# Fitting a nanobody to a charged helical surface

A helix lined with acidic, basic and polar side chains poses a chemical problem: a binder must compensate for the water it displaces from these groups while fitting the small nonpolar patches between them. Such a surface occurs on the target here, the mitochondrial acyl carrier protein of Neurospora crassa.

Target sequence: SAGGHLKKDEVFSRIAQVLSGFDKVNDPKNITETAHFANDLGLDSLDTVEVVMAIEEEFSIEIPDKDADQIHSVDKAVEYILSQPDAN

Starting nanobody: EVQLVESGGGVVQPGGSLRLSCAASGFHLFLDTMYWYRQAAGIERELIASISPLSRTKYVDSVKGRFTISRDNSENTMYLQMNSLRAEDTGLYYCAKAKRPPDFDRPPSDSDIGVWGQGTLVTVSS

Co-folded model of the target and the binder:
Amino acid sequence: SAGGHLKKDEVFSRIAQVLSGFDKVNDPKNITETAHFANDLGLDSLDTVEVVMAIEEEFSIEIPDKDADQIHSVDKAVEYILSQPDAN
Amino acid sequence: EVQLVESGGGVVQPGGSLRLSCAASGFHLFLDTMYWYRQAAGIERELIASISPLSRTKYVDSVKGRFTISRDNSENTMYLQMNSLRAEDTGLYYCAKAKRPPDFDRPPSDSDIGVWGQGTLVTVSS
Repeated sequence: SAGGHLKKDEVFSRIAQVLSGFDKVNDPKNITETAHFANDLGLDSLDTVEVVMAIEEEFSIEIPDKDADQIHSVDKAVEYILSQPDAN
Repeated sequence: EVQLVESGGGVVQPGGSLRLSCAASGFHLFLDTMYWYRQAAGIERELIASISPLSRTKYVDSVKGRFTISRDNSENTMYLQMNSLRAEDTGLYYCAKAKRPPDFDRPPSDSDIGVWGQGTLVTVSS
């Protein structure tokens, strides 16, 4: 899909910074391009909701529940943000 | 407070090697685009190597194959391995952090840099 005006390195960096702020993410090295929130970062389902909310705030967008339900990994979050023309 | 501190500079003979370090504090170095610059006497500061958060790297032609940028996320430190050093590599070497991760495919301007280190001197002489 066509991305917005943001670039992948920037989007990854900002999402990774959000994740690094979660207490359960003990080692920021685990925040890889494809890291799964539960399997690789140890985040439970409540944490995942909080991650999506933090991403909404970071990029100044609202993520509909149907789309949020598909965001379980860093690469899916990055892909979603890149597809959003209104993301800042 | 965000700070960058370079170390590892020194005097080395032509053909020799040095490894420079850039220790970061106040941020996670591996989550930002980071740069190495160098400045010879009487010349403007020159970008020589870049590393992106996704581990993409770029080098100026004059150092390709001789210099390697890398980082150690556990030590929050970036490195520049300099091999096959030449007299023209003499200069003050700076690490730098972008204000925000820029478009990696475009060279940064001075206004894209948010933090500079103080520099570490490398002298290549016989």

Residues are numbered sequentially along each chain, without an antibody numbering scheme. All structures and effects come from a predictive model, and real binding may differ. Each step mutates the incumbent, the best design so far, within its binding loops, CDR1 to CDR3.

## Step 1: L31T and R56N

The sequence containing L31T and R56N is predicted to bind more loosely and is set aside. In the incumbent, CDR1's Leu31 rests against target Ala16 and Gln17, with a backbone hydrogen bond to Ser13, while CDR2's Arg56 forms a salt bridge with target Asp9. The variant cannot be placed reliably; lost nonpolar surface, lost charge or both could be responsible.

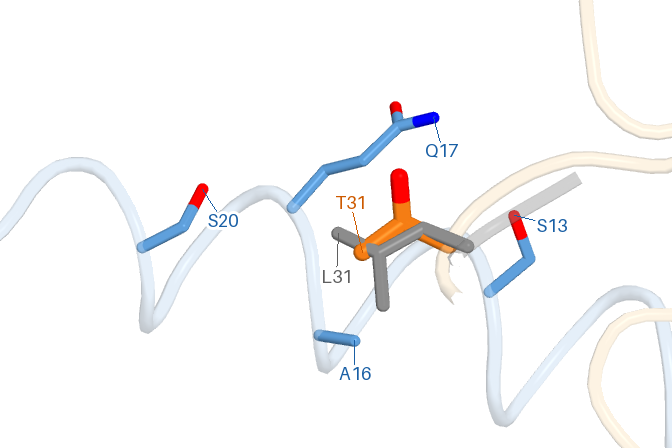
L31T beside target Ser13, Ala16 and Gln17, with the old side chain gray, the new orange and the target's residues blue. Dashes in these pictures mark polar contacts in a single prediction; only those that persist from model to model count as bonds in the text.

## Step 2: L54Y

The L54Y variant's predicted affinity decreases, so leucine stays. This CDR2 residue nestles among target Lys8, Asp9, Phe12 and Glu33. Tyrosine yields no dependable pose, perhaps because its ring is too large for the space.

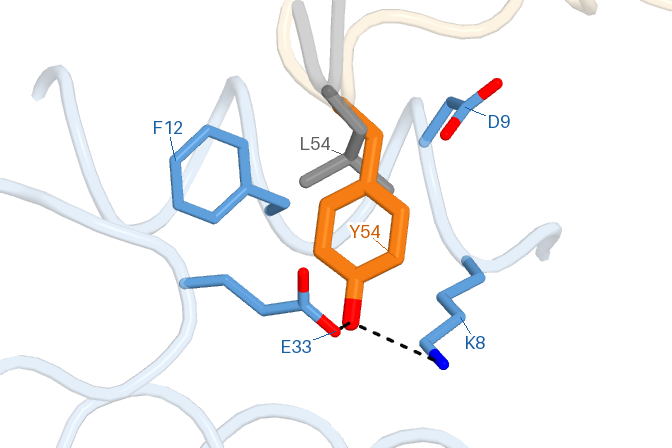
L54Y with target Lys8, Asp9, Phe12 and Glu33.

## Step 3: F30W

Carrying F30W, the modelled complex appears about as stable as the incumbent, which is retained. Either ring at this CDR1 position lies against target Pro28, so the larger one seems to add little.

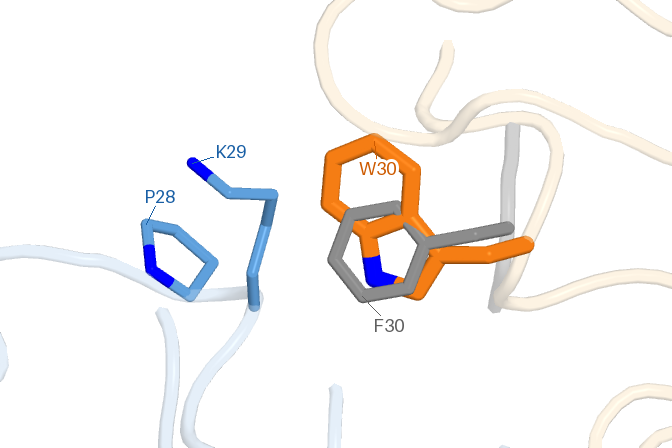
F30W near target Pro28 and Lys29.

## Step 4: D32T

The prediction for D32T is a setback, and aspartate remains. CDR1's Asp32 only grazes target Ser13, and the variant's placement is uncertain, so contacts do not explain the loss.

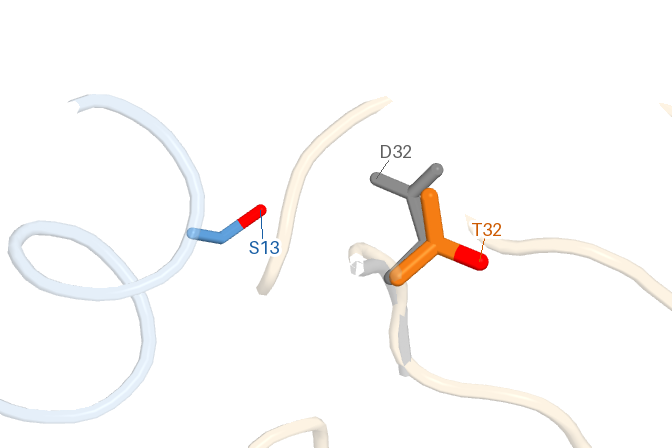
D32T beside target Ser13.

## Step 5: F30H and L31I

The sequence containing F30H and L31I is predicted to bind more tightly and becomes the incumbent. Binder His30 still lies against target Pro28 and adds a hydrogen bond to its backbone, which a phenylalanine ring cannot make. Binder Ile31 preserves leucine's contacts.

Elsewhere, CDR3's Pro101 gains contact with target Arg14 and its Phe104 with target Asp9, while binder Pro53 loses contact with Asp9. The new hydrogen bond plausibly helps, but neither mutation is tested alone.

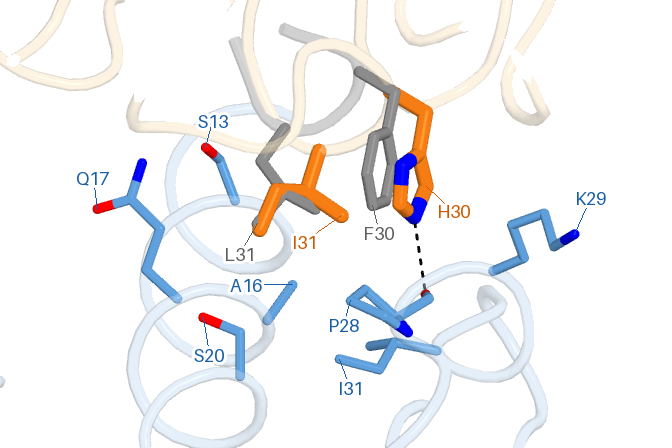
F30H and L31I with target Ser13, Ala16, Gln17 and Pro28.

## Step 6: P101N

The P101N variant's predicted affinity falls sharply, so proline is kept. Binder Pro101 spans target Glu10, Ser13, Arg14 and Gln17, on successive helical turns. Asparagine gives no trustworthy pose, suggesting that proline's compact ring or its restraint of the loop matters.

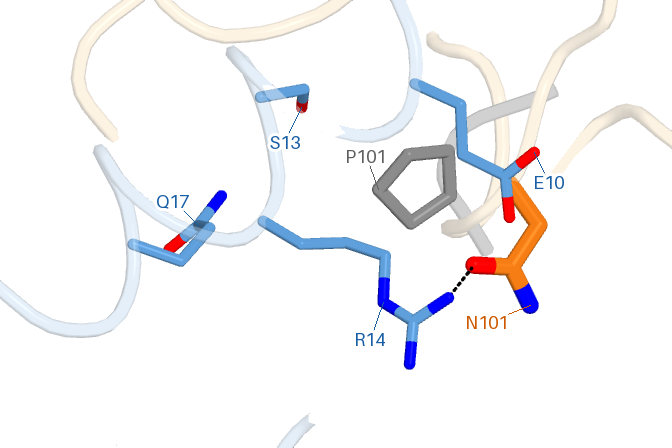
P101N with target Glu10, Ser13, Arg14 and Gln17.

## Step 7: H30F and R100E

Carrying H30F and R100E, the modelled complex appears far less stable than the incumbent, and both are discarded. Phenylalanine cannot keep histidine's hydrogen bond to target Pro28, whereas glutamate removes a positive CDR3 charge near target Arg14. The first change seems the likelier cost, but the variant's geometry is unresolved and the effects cannot be separated.

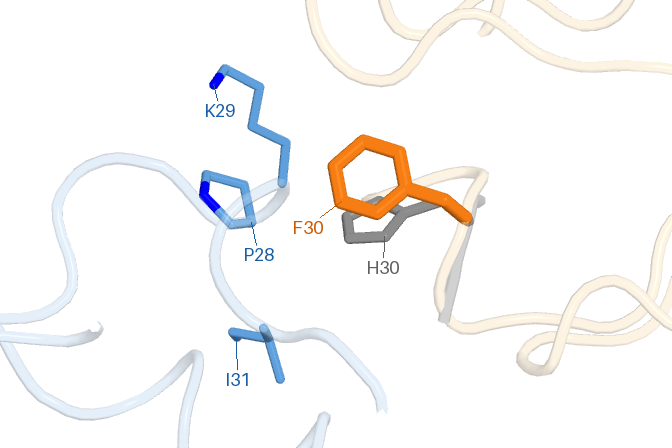
H30F near target Pro28, Lys29 and Ile31.

## Step 8: F104M and D105N

The prediction for F104M with D105N is a large setback, and neither is kept. Binder Phe104 leans on target Asp9, while binder Asp105 only brushes target Lys7. With no reliable pose, either the missing ring or the missing charge may be at fault.

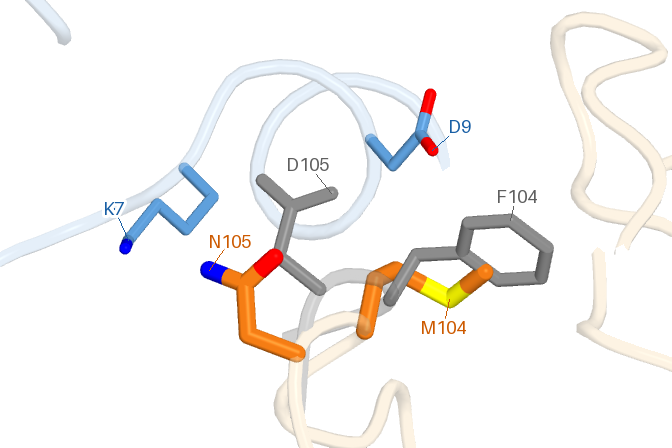
F104M and D105N with target Lys7 and Asp9.

## Step 9: S52H and P101S

The sequence containing S52H and P101S is predicted to bind much more loosely and is dropped. CDR2's small Ser52 hydrogen-bonds to target Asp9, where histidine may be crowded, and P101S removes the ring that covers the target helix. No convincing pose emerges to distinguish these explanations.

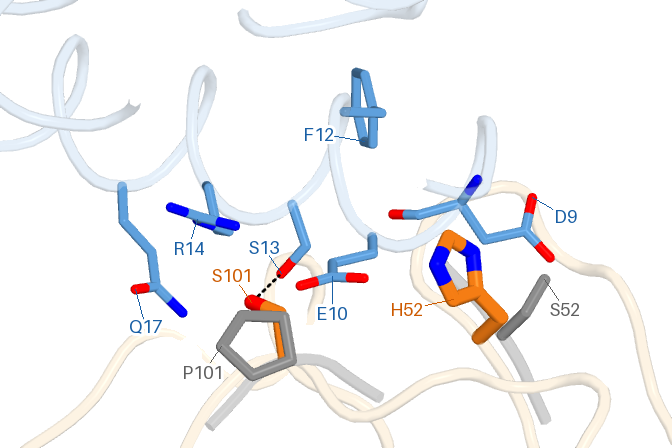
S52H and P101S with target Asp9, Glu10, Ser13 and Arg14.

## Step 10: H30W and F104H

The H30W and F104H variant's predicted affinity decreases steeply, leaving the incumbent in place. Bulkier tryptophan may miss histidine's bond to the target Pro28 backbone, and F104H offers target Asp9 a smaller, more polar ring. The variant's own contacts are uncertain.

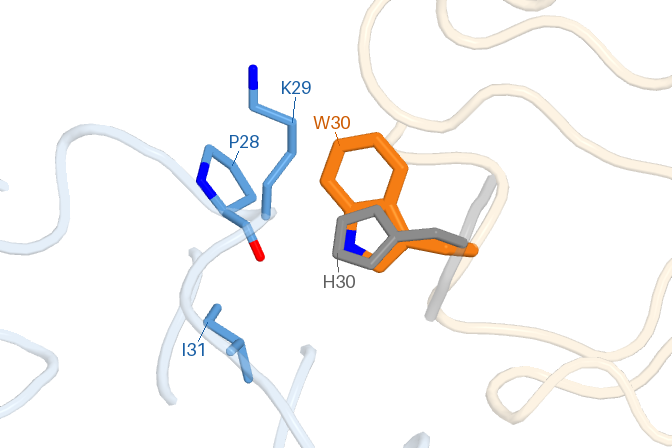
H30W, overlaid on the incumbent's pose, near target Pro28, Lys29 and Ile31.

## Step 11: P101R

Carrying P101R, the modelled complex appears far less stable than the incumbent, so proline stays. Arginine could in principle pair with target Glu10, but would also approach target Arg14. No firm pose results; as with asparagine, losing proline's shape is a plausible cause.

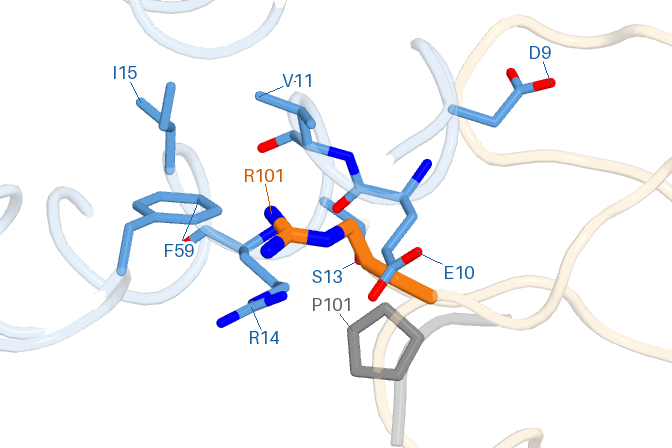
P101R, overlaid on the incumbent's pose, near target Glu10, Ser13, Arg14 and Phe59.

## Step 12: R100D and P102R

The prediction for R100D with P102R is an improvement, and both are carried forward. Binder Arg100, initially salt-bridged to target Glu10, by now merely sits near the like charge of target Arg14. Its replacement makes no lasting contact. Binder Pro102 grazes target Glu10, and Arg102 grazes both Asp9 and Glu10. Moving positive charge toward these acids may improve the electrostatic match, although neither mutation can be credited separately.

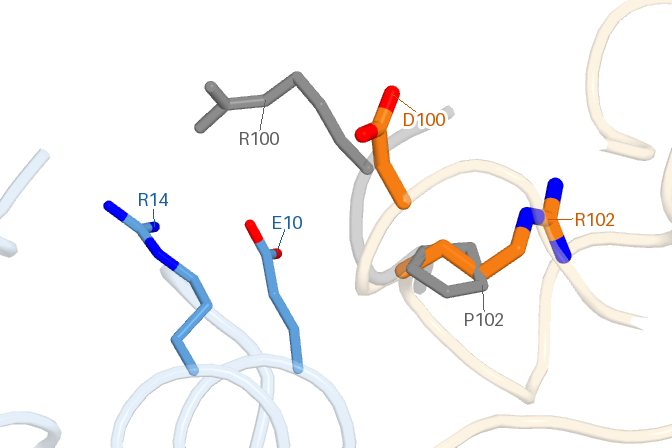
R100D and P102R with target Glu10 and Arg14.

## Step 13: R102Y and F104N

The sequence containing R102Y and F104N is predicted to bind much more loosely and is rejected. Binder Tyr102 loses arginine's light contact with target Asp9 and Glu10, and binder Asn104 only skims Asp9, where phenylalanine packs. The loop probably gives up both attraction and fit.

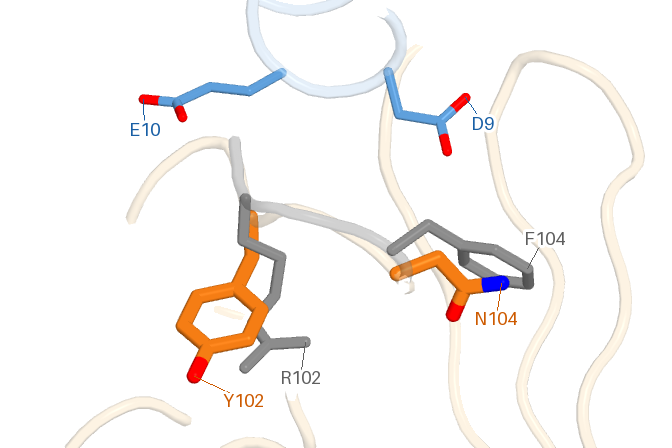
R102Y and F104N with target Asp9 and Glu10.

## Step 14: R102Y

With R102Y alone, predicted affinity decreases, and arginine is retained. Both side chains lightly touch target Asp9 and Glu10, so packing explains little, and charge may contribute. The milder loss than in step 13 implies that F104N does additional harm there.

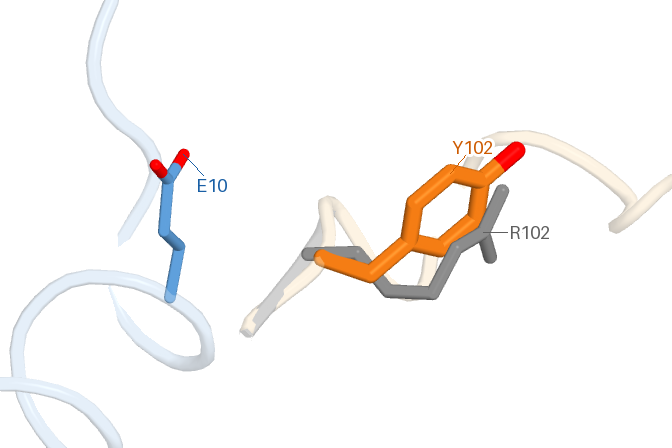
R102Y beside target Glu10.

## Step 15: R56G and P101R

Carrying R56G and P101R, the modelled complex appears far less stable than the incumbent, and neither is adopted. Glycine cannot form the salt bridge to target Asp9, proline's fit against the helix is again sacrificed, and the pose is indeterminate. Because P101R is already damaging alone, the cost of R56G remains unknown.

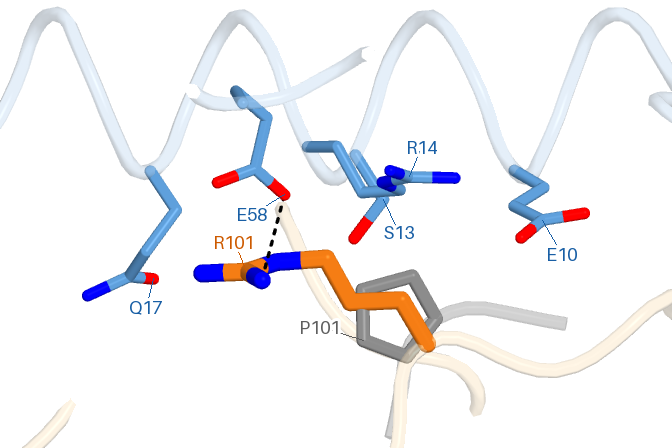
P101R with target Glu10, Ser13, Arg14, Gln17 and Glu58.

## Step 16: D32N and P101N

The prediction for D32N with P101N is a large setback, so the incumbent stands. Its Asp32 now hydrogen-bonds to target Gln17, a link that Asn32 loses. Binder Asn101 touches and hydrogen-bonds to target Ser13 but abandons Glu10, Arg14 and Gln17, and binder Phe104 no longer packs against target Asp9. A new polar bond apparently cannot offset these losses.

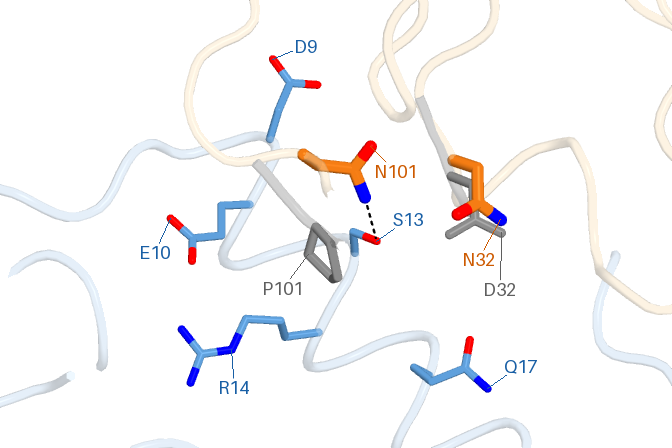
D32N and P101N with target Glu10, Ser13, Arg14 and Gln17.

## Step 17: H30I

The sequence containing H30I is predicted to bind much more loosely, and histidine is kept. In the incumbent, His30 lies against target Lys29 and hydrogen-bonds to the backbone of target Pro28 and Ile31. Isoleucine's nonpolar side chain cannot make those bonds and scarcely reaches Pro28, supporting a role for the polar ring.

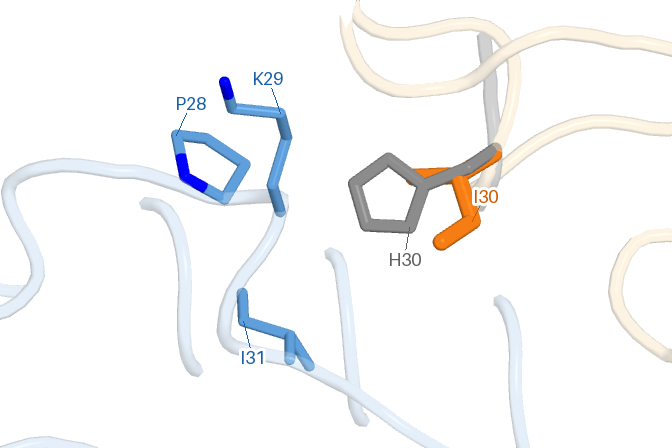
H30I near target Pro28, Lys29 and Ile31.

## Step 18: H28I

The H28I variant's predicted affinity increases, making it the incumbent. Both residues at this CDR1 position rest on target Pro28, so the contact alone does not explain the gain. An aliphatic side chain may suit proline's nonpolar ring better and cost less to remove from water.

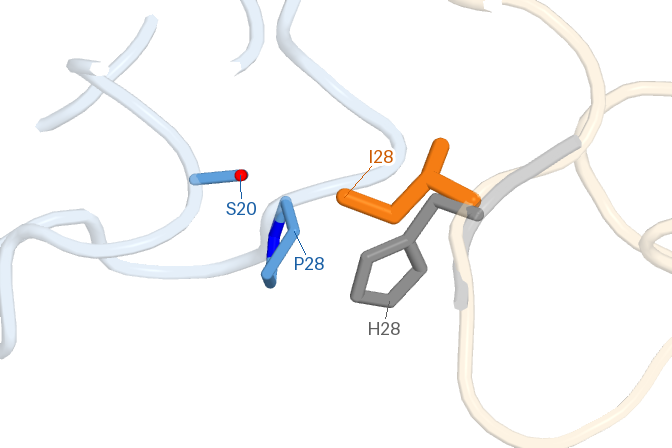
H28I near target Ser20 and Pro28.

## Step 19: R102K

Carrying R102K, the modelled complex appears less stable than the incumbent, so arginine stays. Lysine preserves the charge but loses the glancing contact with target Asp9 and Glu10, while binder Pro101 loses touch with target Gln17. Arginine's reach or broad guanidinium group may therefore matter beyond charge alone.

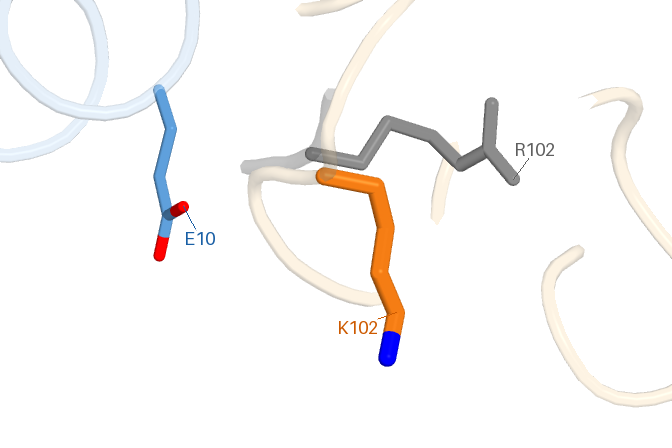
R102K beside target Glu10.

## What the target wants from a binder

The best design carries H28I, F30H, L31I, R100D and P102R. It is predicted to bind far better than the start, with moderate confidence in the modelled interface.

Final sequence: EVQLVESGGGVVQPGGSLRLSCAASGFILHIDTMYWYRQAAGIERELIASISPLSRTKYVDSVKGRFTISRDNSENTMYLQMNSLRAEDTGLYYCAKAKDPRDFDRPPSDSDIGVWGQGTLVTVSS

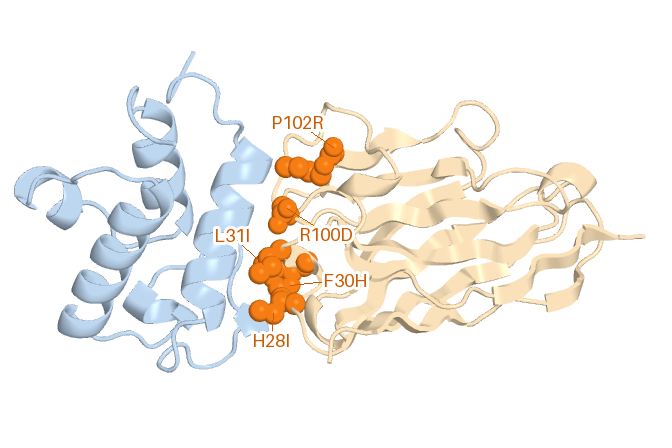
The whole final complex, with the target pale blue, the binder pale orange and side chains that differ from the start as orange spheres.

In CDR3, the predictions favor a compact, rigid Pro101 against the target helix from Glu10 to Gln17. Near target Pro28, they favor a division of labor in CDR1: nonpolar Ile28 for packing and His30 for hydrogen bonding to the target backbone, at Ile31 in the final model. Binder Ile31 covers target Ala16 and Gln17, while binder Asp32 hydrogen-bonds to Gln17.

Target Asp9 is surrounded by the binder's Ser52 hydroxyl, Arg56 charge and the nonpolar Pro53, Leu54 and Phe104, although of these only Leu54 is mutated alone. Nearby, the predictions favor binder Asp100 and Arg102 as a pair.

They disfavor replacing binder Pro101 or His30, enlarging Leu54 to tyrosine, neutralizing Asp32, shrinking Phe104 to asparagine, or exchanging Arg102 for tyrosine or even lysine.